Biochemist: Our target is ribonuclease VapC from bacteria, and our binder is a nanobody.

Target sequence: MRSESVDSYLAMVDSNIFVYAHDLQASEKREIAKRLIRTLSDEGRLVITVQIVHEFCAVMMRKQRQGLAQFDSIRELAEEMMATAQVLPLTPAITRRALHGVERYQLAFWDALIWAAAREYGIPTLYSEDFHAGATLEGVDIVNPFAPSGV

Starting nanobody, numbered straight along the chain: QVQLVESGGGSVQAGGSLRLSCAASGRTSDFVRMAWFRQAPGKERENVAVIIIKGNIKYYAESVKGRFTISRDNAKNTVYLQMNSLKPEDTAVYYCAALEISDDDDDEVEFKVYWGQGTQVTVSS

Folding the sequences together gives this model.
């Protein structure tokens, strides 16, 4: 049987995309983020790490302190994230890979952790706004869904 | 050479059960995860269940959650899909897939996916 490159891939989605999906003041990015999340979830491809959930919650709690969100809504949204995505743990191997990514690719540390998780779990696509859009780092394609080619 | 061979497909009435097997042969030590996919006529192939080998982490599509169970026999390089409470909507060709990460050099990392030939599952009313 010949091996075949076919879309069998899980995709990891960074916390900012979840934040945009609930941001009433970013209408175009909100609709793109909502559509991406829904598509990946419906196809059984949506992956996040516990760090991504933690980062989402931290951002939303900052919005709550600014009067832009309610805590009960934050709880409900976090539960929805954990129910609709495959939530993967962080491991020492992921930390070692992240430190390698900082040294070799000059990734910011928190970005390096997300990339490292995708690398270690064999997640070939990472949707993120925040770094190296269009780059492939050790088999992980980093895609900005808000860029003109990423719509 | 890596080969994946599915078995256990067949016909069953709605509400019934089937157990699919996927036997992997060849060099399998670099597999990171294995999965079951399915494709119904006229539809795109969809992921049904995933097992991440390290940590034994399992994921299921919402449409099969609670009814299907993925498992792996570590000694035999075999992954299973136990399908219970089958519905006509589960009718499809079921494919086993394995993802390998090959890494001789940071600049030469490749994610490679191996596919089985598929096994037909037919669920009648």
């Amino acid at each position: 049987m010949r091996s075949e490159s076919v879309d069998s891939y899980l995709a990891m989605v960074d916390s900012n995309i979840f934040v945009y999906a609930h941001d009433l003041q970013a209408s175009e990015k909100r609709e793109i983020a909502k559509r991406l999340i829904r598509t990946l979830s419906d196809e059984g491809r949506l992956v996040i790490t516990v760090q991504i959930v933690h980062e989402f919650c931290a951002v939303m709690m900052r919005k709550q302190r600014q009067g832009l969100a309610q805590f009960d809504s934050i709880r409900e949204l976090a539960e929805e994230m954990m129910a609709t995505a495959q939530v993967l743990p962080l491991t020492p191997a992921i930390t070692r890979r992240a430190l390698h990514g900082v040294e070799r690719y000059q990734l910011a540390f928190w970005d390096a952790l997300i990339w490292a998780a995708a690398r270690e779990y064999g997640i070939p696509t990472l949707y993120s706004e925040d770094f190296h859009a269009g780059a492939t780092l050790e088999g992980v394609d980093i895609v900005n869904p808000f860029a003109p080619s990423g719509v | 050479q890596v080969q994946l061979v599915e078995s256990g497909g067949g016909s069953v009435q709605a509400g019934g059960s089937l157990r699919l097997s996927c036997a992997a042969s060849g060099r399998t030590s670099d597999f990171v995860r294995m999965a079951w996919f399915r494709q119904a006529p006229g539809k795109e192939r969809e992921n049904v269940a995933v097992i991440i080998i390290k940590g034994n982490i399992k994921y299921y599509a919402e449409s099969v959650k609670g009814r299907f169970t993925i498992s792996r026999d570590n000694a035999k390089n075999t992954v299973y899909l136990q399908m219970n409470s089958l519905k006509p909507e589960d009718t499809a060709v079921y494919y086993c897939a394995a993802l390998e990460i090959s890494d001789d050099d940071d600049d030469e990392v490749e994610f490679k996916v191996y596919w089985g030939q598929g096994t037909q599952v037919t669920v009648s009313s």

Structural biologist: Everything we discuss is computed, not measured: the structures are modelled, and each effect comes from comparing a structure prediction model's interface scores.

Biochemist: Start with I57L, in CDR2. In the parent, here the starting design, I57 lies against the target's L88 and P89. Does the I57L mutant hold on to the target more tightly in the predictions?

Structural biologist: Seemingly not; its predicted grip stays similar, so the parent is unchanged. L57 keeps P89 but lets go of L88, while L99 and F111 of the binder pick up a few contacts. Leucine and isoleucine are equally greasy and the same size, which probably explains the small effect.

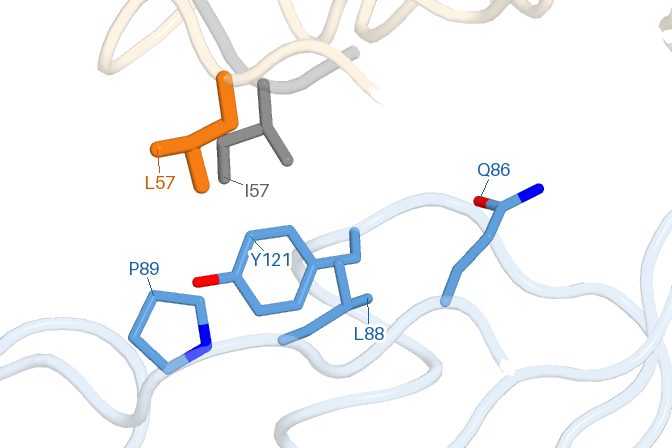
Close-up of I57L, with the old side chain in gray, the new one in orange and the target's Q86, L88, P89 and Y121 in blue. Here and below, any dashes link polar atoms that lie close in one sampled model; the discussion ignores those that don't recur across predictions.

Biochemist: Next, R33N in CDR1. R33 rests on the target's L10 and its side chain hydrogen-bonds to the backbone of G122. Compared with the parent, has the R33N mutant improved predicted binding?

Structural biologist: Yes, predicted binding has improved, and by a large margin, so R33N becomes the parent. The N33 side chain hydrogen-bonds to the target's Y9 and to the backbone of both Y121 and G122. The binder's D103 loses its salt bridge with R119 in this model, yet the mutant still comes out well ahead. A likely reason is that a short, neutral amide can make several polar contacts here without bringing a charge.

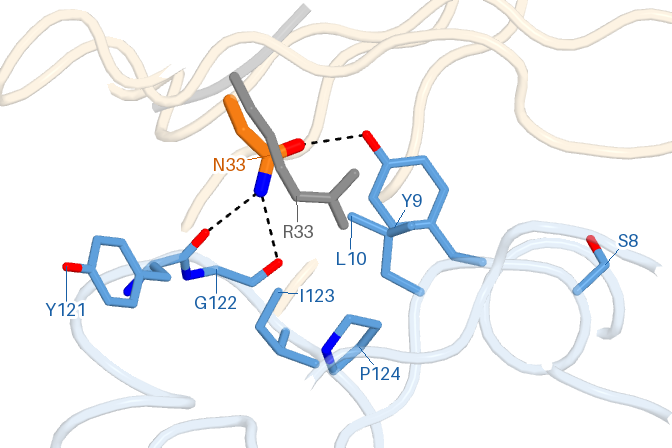
Close-up of R33N with the target's S8, Y9, L10, Y121, G122, I123 and P124.

Biochemist: Now V113T, in CDR3. V113 sits against the target's V6 and Y9. Does predicted binding rise after this replacement?

Structural biologist: No, it falls, and steeply; the parent stays. T113 has no steady contact with the target, and the binder's V32 also loses Y121. Threonine is about valine's size but more polar, so the likely cost is a lost greasy contact with V6 and Y9.

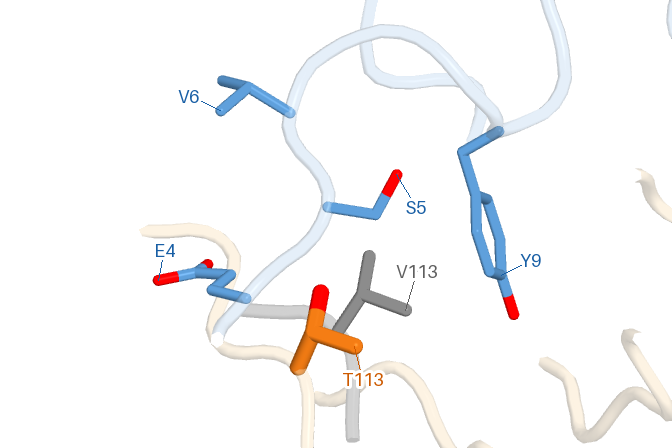
Close-up of V113T with the target's E4, S5, V6 and Y9.

Biochemist: V109G, also in CDR3, takes away a side chain that lies on the target's E138. Should we consider the mutant a downgrade from the parent, as far as the model can tell?

Structural biologist: Yes, a downgrade, and a large one by prediction, so the parent stands. G109 can offer only backbone hydrogen bonds, to R119 and to the backbone of G139, and the whole binding pose shifts. Glycine has no side chain to pack and makes a loop more flexible, which probably accounts for the loss.

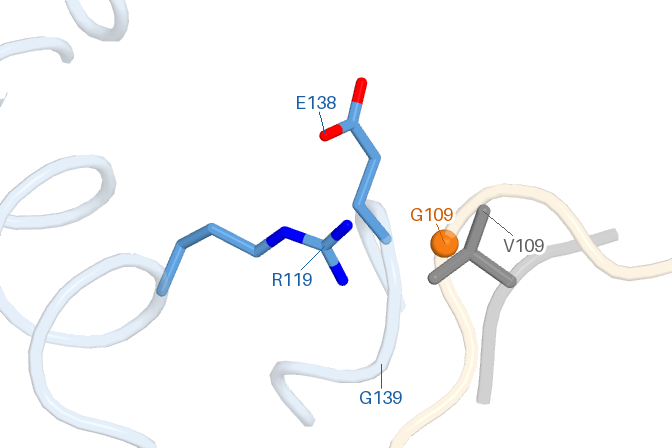
Close-up of V109G with the target's R119, E138 and G139.

Biochemist: The next mutant carries two CDR3 replacements, L99W and E110D. L99 touches the target's Y9, G122 and P124, while E110 touches nothing steadily. Does the L99W, E110D mutant seem to grip more tightly?

Structural biologist: Seemingly not; its predicted grip loosens, plainly though not drastically, and the parent is kept. W99 still meets G122 and P124 and adds G139, but leaves Y9. D110 remains without a steady contact, and the binder's F111 loses G122 and I123. Tryptophan's bulk may be crowding its neighbours, though with two replacements made together we can't assign the loss to either.

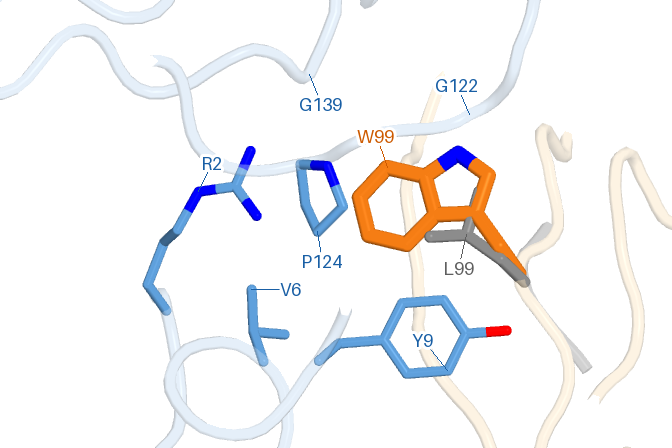
Close-up of L99W with the target's R2, V6, Y9, G122, P124 and G139.

Biochemist: Back to position 33, with N33Q. N33 hydrogen-bonds to Y9 and to the backbone of Y121 and G122. Compared with the parent, has predicted binding improved?

Structural biologist: No, predicted binding has declined, and heavily; the parent holds. Q33 keeps both backbone hydrogen bonds but only rests against Y9 instead of bonding to it. Elsewhere, V32 loses Y121 and L99 loses P124. Glutamine has the same amide on a longer side chain, so the extra length is the probable culprit.

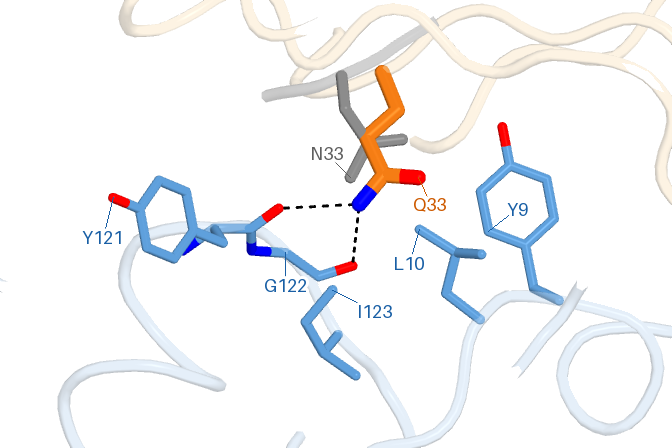
Close-up of N33Q with the target's Y9, L10, Y121, G122 and I123.

Biochemist: Another pair: V32Y in CDR1 with I57V in CDR2. V32 lies against the target's Y121 and G122, and I57 against P89 and Y121. Does predicted binding rise?

Structural biologist: No, it falls a long way, and the parent remains. The model can't settle on a placement for this mutant, so there are no new contacts to read. Tyrosine is much larger than valine and may not fit, but the two replacements can't be separated here.

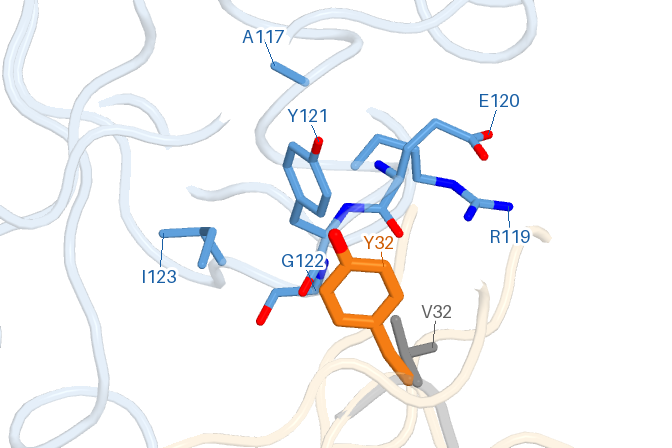
Close-up of V32Y, laid onto the earlier design's pose, with the target's A117, R119, E120, Y121, G122 and I123.

Biochemist: V109I returns to the residue that lies on the target's E138. Would the model call this mutant a downgrade from the parent?

Structural biologist: No, essentially a lateral move in the predictions, so the parent isn't replaced. I109 still lies on E138, its backbone gains a hydrogen bond with that of G139, and the binder's I52 reaches L88. Isoleucine is just a slightly larger greasy, branched side chain, so a similar result is reasonable.

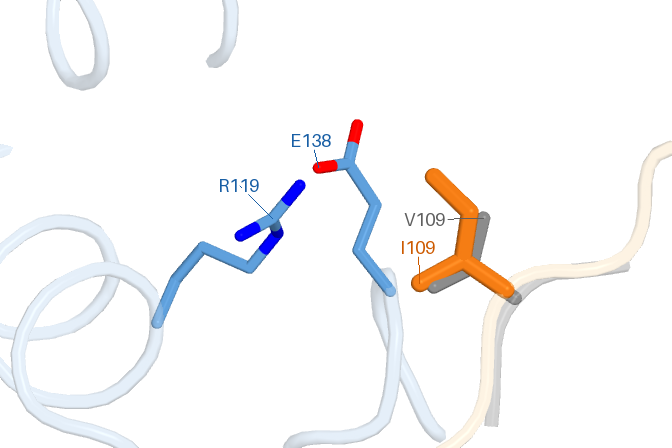
Close-up of V109I with the target's R119 and E138.

Biochemist: A35R, in CDR1, swaps a small residue that only grazes the target's Y9. Does the mutant hold on more tightly, by prediction?

Structural biologist: Seemingly not; its predicted grip loosens severely, and the parent stays. No reliable placement emerges, so R35 can't be given any contacts. Arginine is long and charged where alanine is tiny, and there is probably no room for it.

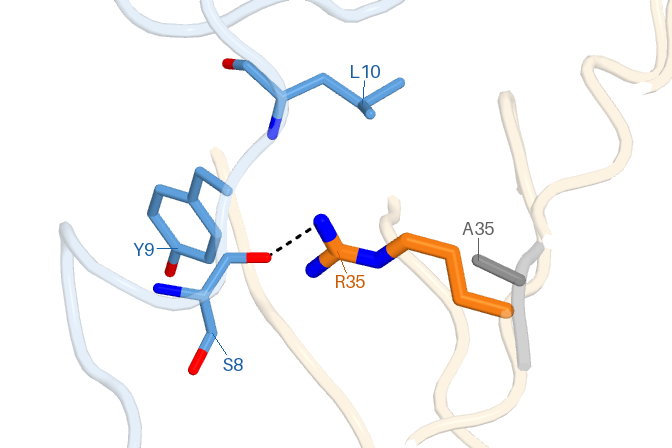
Close-up of A35R with the target's S8, Y9 and L10.

Biochemist: N33F puts an aromatic ring where N33 makes its hydrogen bonds to Y9 and to the backbone of Y121 and G122. Has predicted binding improved over the parent?

Structural biologist: No, it has declined sharply in the predictions, and the parent is retained. The modelled complex is too uncertain to read contacts from. Phenylalanine's side chain can't hydrogen-bond as the amide does, and it is bulkier; either could explain the loss.

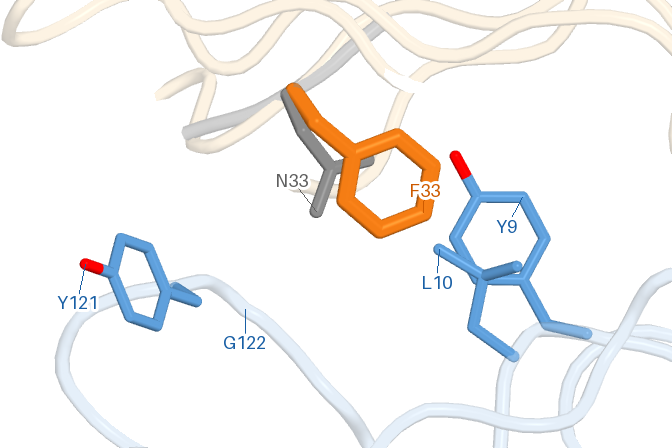
Close-up of N33F, laid onto the earlier design's pose, with the target's Y9, L10, Y121 and G122.

Biochemist: Here E110D comes back, now with F111I beside it in CDR3. E110 has no steady contact, whereas F111 spreads over the target's R119, G122, I123, P124, G139 and V140. Does predicted binding rise?

Structural biologist: Yes, it rises, by a clear margin, and this double mutant becomes the parent. I111 keeps only P124 and G139, D110 still touches nothing steadily, and the binder's I52 gains L88. The contacts don't explain the gain, since more are lost than made. Nor can we say which replacement matters.

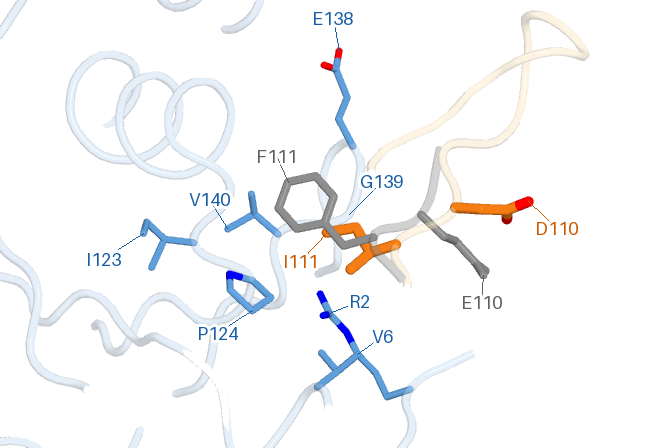
Close-up of F111I and E110D with the target's R2, V6, I123, P124, E138, G139 and V140.

Biochemist: V113Y revisits the valine that sits against the target's V6 and Y9. Is the mutant a predicted downgrade from the parent?

Structural biologist: Yes, a downgrade, and a large one in the model; the parent is unchanged. No trustworthy pose appears, so Y113 has no contacts to report. Tyrosine is far bulkier than valine, and this spot is probably too tight for it.

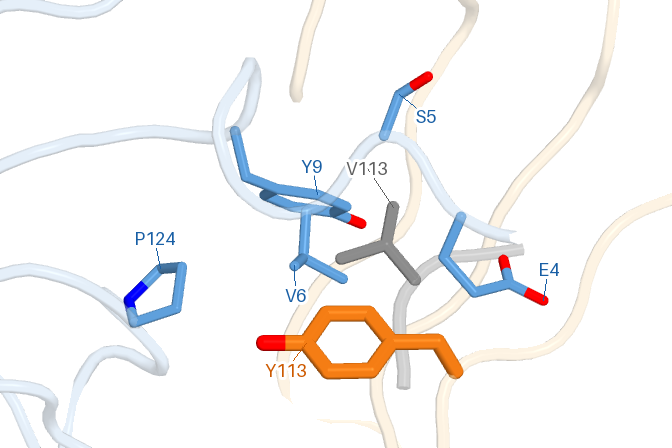
Close-up of V113Y with the target's E4, S5, V6, Y9 and P124.

Biochemist: Now A35L in CDR1 together with I52V in CDR2. A35 touches the target's Y9, and I52 touches L88 and Y121. Does this mutant seem to grip more tightly?

Structural biologist: Seemingly not; its predicted grip loosens greatly, and the parent stays. Once more the model finds no dependable pose. Leucine may be too big for alanine's place and valine a little short for isoleucine's, but the pair doesn't tell us which hurts.

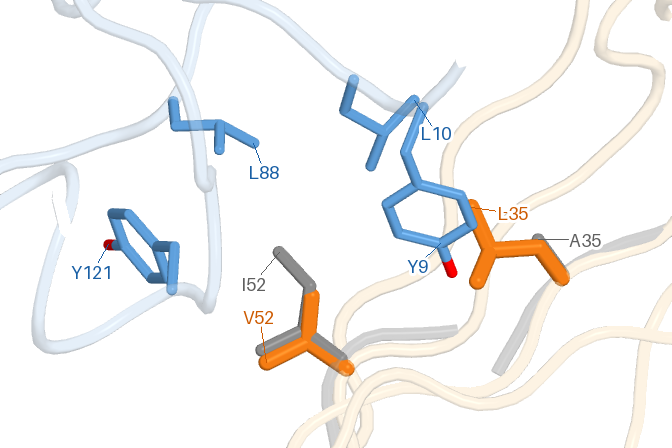
Close-up of I52V and A35L, laid onto the earlier design's pose, with the target's Y9, L10, L88 and Y121.

Biochemist: L99R places a positive charge where L99 lies against Y9, G122 and P124. Compared with the parent, has predicted binding improved?

Structural biologist: No, it has declined by a wide margin in the predictions, so the parent is kept. R99 touches the same three residues, and its side chain even adds hydrogen bonds to the backbone of G122 and G139, while the binder's I111 loses P124. The contact list alone wouldn't predict so large a drop. Setting a charge among greasy neighbours may be the hidden cost.

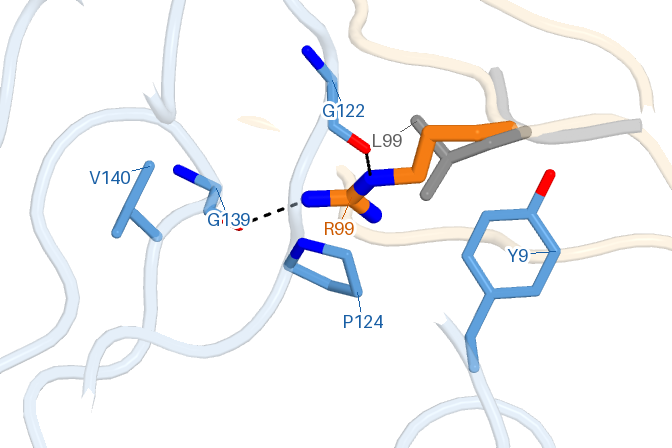
Close-up of L99R with the target's Y9, G122, P124, G139 and V140.

Biochemist: G55L, in CDR2, adds a side chain where the glycine has no steady contact. Does predicted binding rise?

Structural biologist: Yes, it rises clearly, and G55L joins the parent. L55 makes only glancing contact with the target's T91 and Y121. A little added greasy surface may help, but such light contacts don't fully account for the gain.

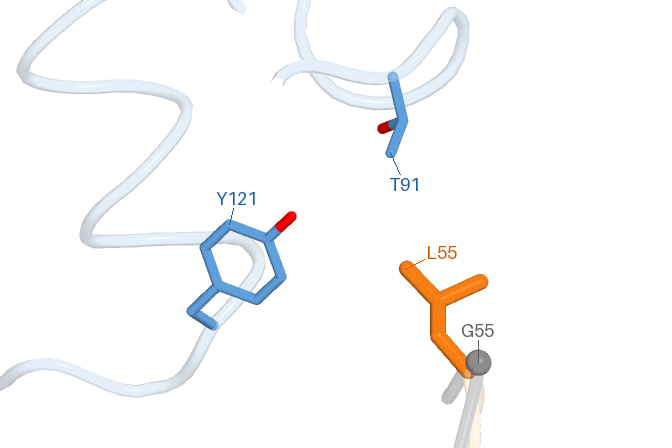
Close-up of G55L with the target's T91 and Y121.

Biochemist: N33W tries the largest aromatic at the residue that hydrogen-bonds to Y9 and to the backbone of Y121 and G122. Should we consider it a predicted downgrade?

Structural biologist: Yes, a downgrade, again a large one by prediction, and the parent stands. The model commits to no clear pose, so W33's contacts are unknown. Tryptophan is much bigger than asparagine and lacks its amide, so a poor fit is likely.

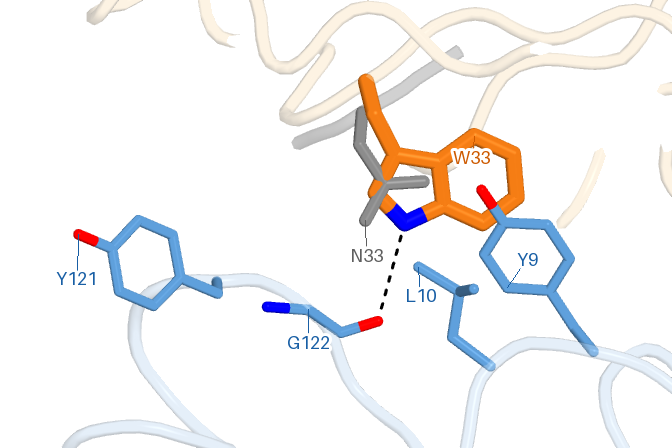
Close-up of N33W with the target's Y9, L10, Y121 and G122.

Biochemist: L99D tests a negative charge at the leucine that lies on Y9, G122 and P124. Does this mutant hold on more tightly in the model?

Structural biologist: Seemingly not; its predicted grip loosens, by a moderate amount, and the parent remains. D99 hydrogen-bonds to Y9 and stays near G122 but loses P124. Meanwhile N33 gives up its own hydrogen bonds to Y9 and to the backbone of G122. Aspartate is shorter and charged, so it probably replaces a greasy contact poorly.

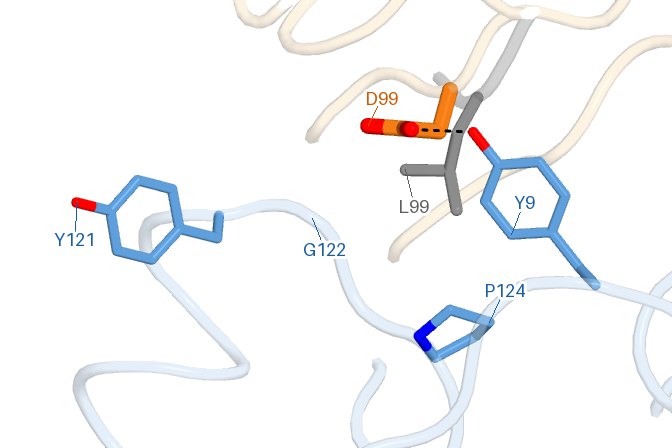
Close-up of L99D with the target's Y9, Y121, G122 and P124.

Biochemist: V50I, in CDR2, enlarges a side chain that rests on the target's L10. Has predicted binding improved over the parent?

Structural biologist: No, it has declined, clearly but not drastically, and the parent is kept. I50 still rests on L10, but A35 loses Y9 and the backbone of Y60 loses its hydrogen bond to Q86. The extra bulk may be nudging its neighbours out of place.

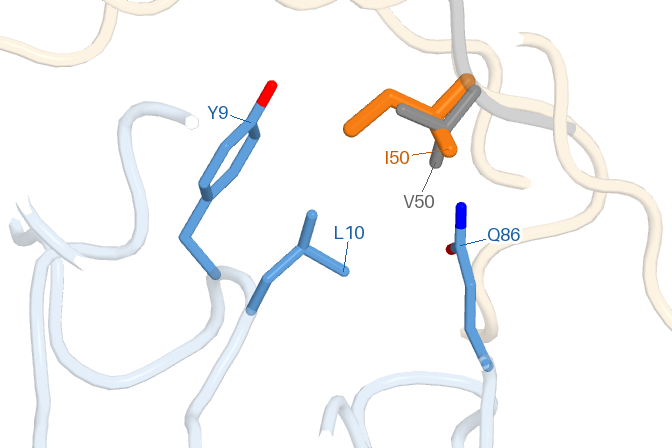
Close-up of V50I with the target's Y9, L10 and Q86.

Biochemist: So which design is the best overall?

Structural biologist: The current parent, which carries R33N, E110D, F111I and G55L. It is predicted to be far better than the starting design.

Final nanobody: QVQLVESGGGSVQAGGSLRLSCAASGRTSDFVNMAWFRQAPGKERENVAVIIIKLNIKYYAESVKGRFTISRDNAKNTVYLQMNSLKPEDTAVYYCAALEISDDDDDEVDIKVYWGQGTQVTVSS

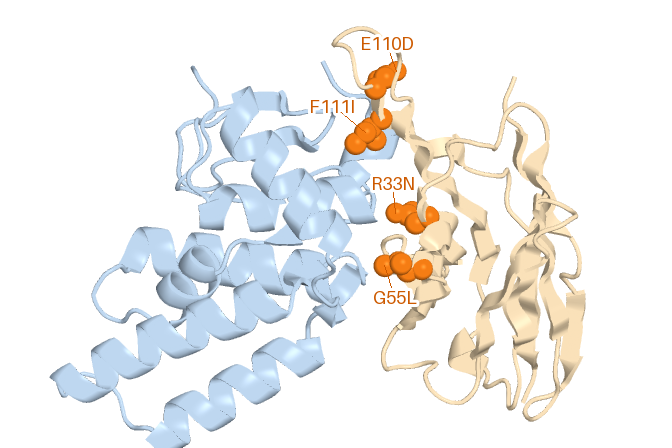
The whole final complex, with the target in pale blue, the binder in pale orange and the side chains that differ from the start as orange spheres.

Biochemist: What, then, does this face of VapC want from a binder?

Structural biologist: The predictions favor a snug, mostly greasy surface with one well-placed polar residue. That residue is N33, facing Y9 and the backbone of Y121 and G122. Arginine, glutamine, phenylalanine and tryptophan all do far worse there, so both the amide and its short reach seem to matter.

Around Y9, small or medium greasy side chains are favored. V113 should stay compact and nonpolar, since threonine and tyrosine both fail badly. L99 suits Y9, G122 and P124 better than either charge tried; tryptophan also looks worse, though it was tested alongside E110D. A35 should not become arginine, and leucine is doubtful because it was tried only with I52V.

Elsewhere, V109 needs a branched greasy side chain against E138: isoleucine serves equally well, glycine does not. V50 is best left as valine on L10. At 57, isoleucine and leucine are interchangeable against P89, while valine there and tyrosine at 32 remain unresolved, having been tested only together. Leucine at 55 is favored at the edge near T91 and Y121, and isoleucine at 111 is favored with D110, although the contacts don't show why.

The final model also pairs the binder's D103 with R119 and D107 with R104. Those opposite charges make sense, but neither aspartate was varied, so their importance is untested. What to avoid is clearer: extra bulk or charge in the tight region around Y9, and hydrogen bonds bought at the expense of greasy fit.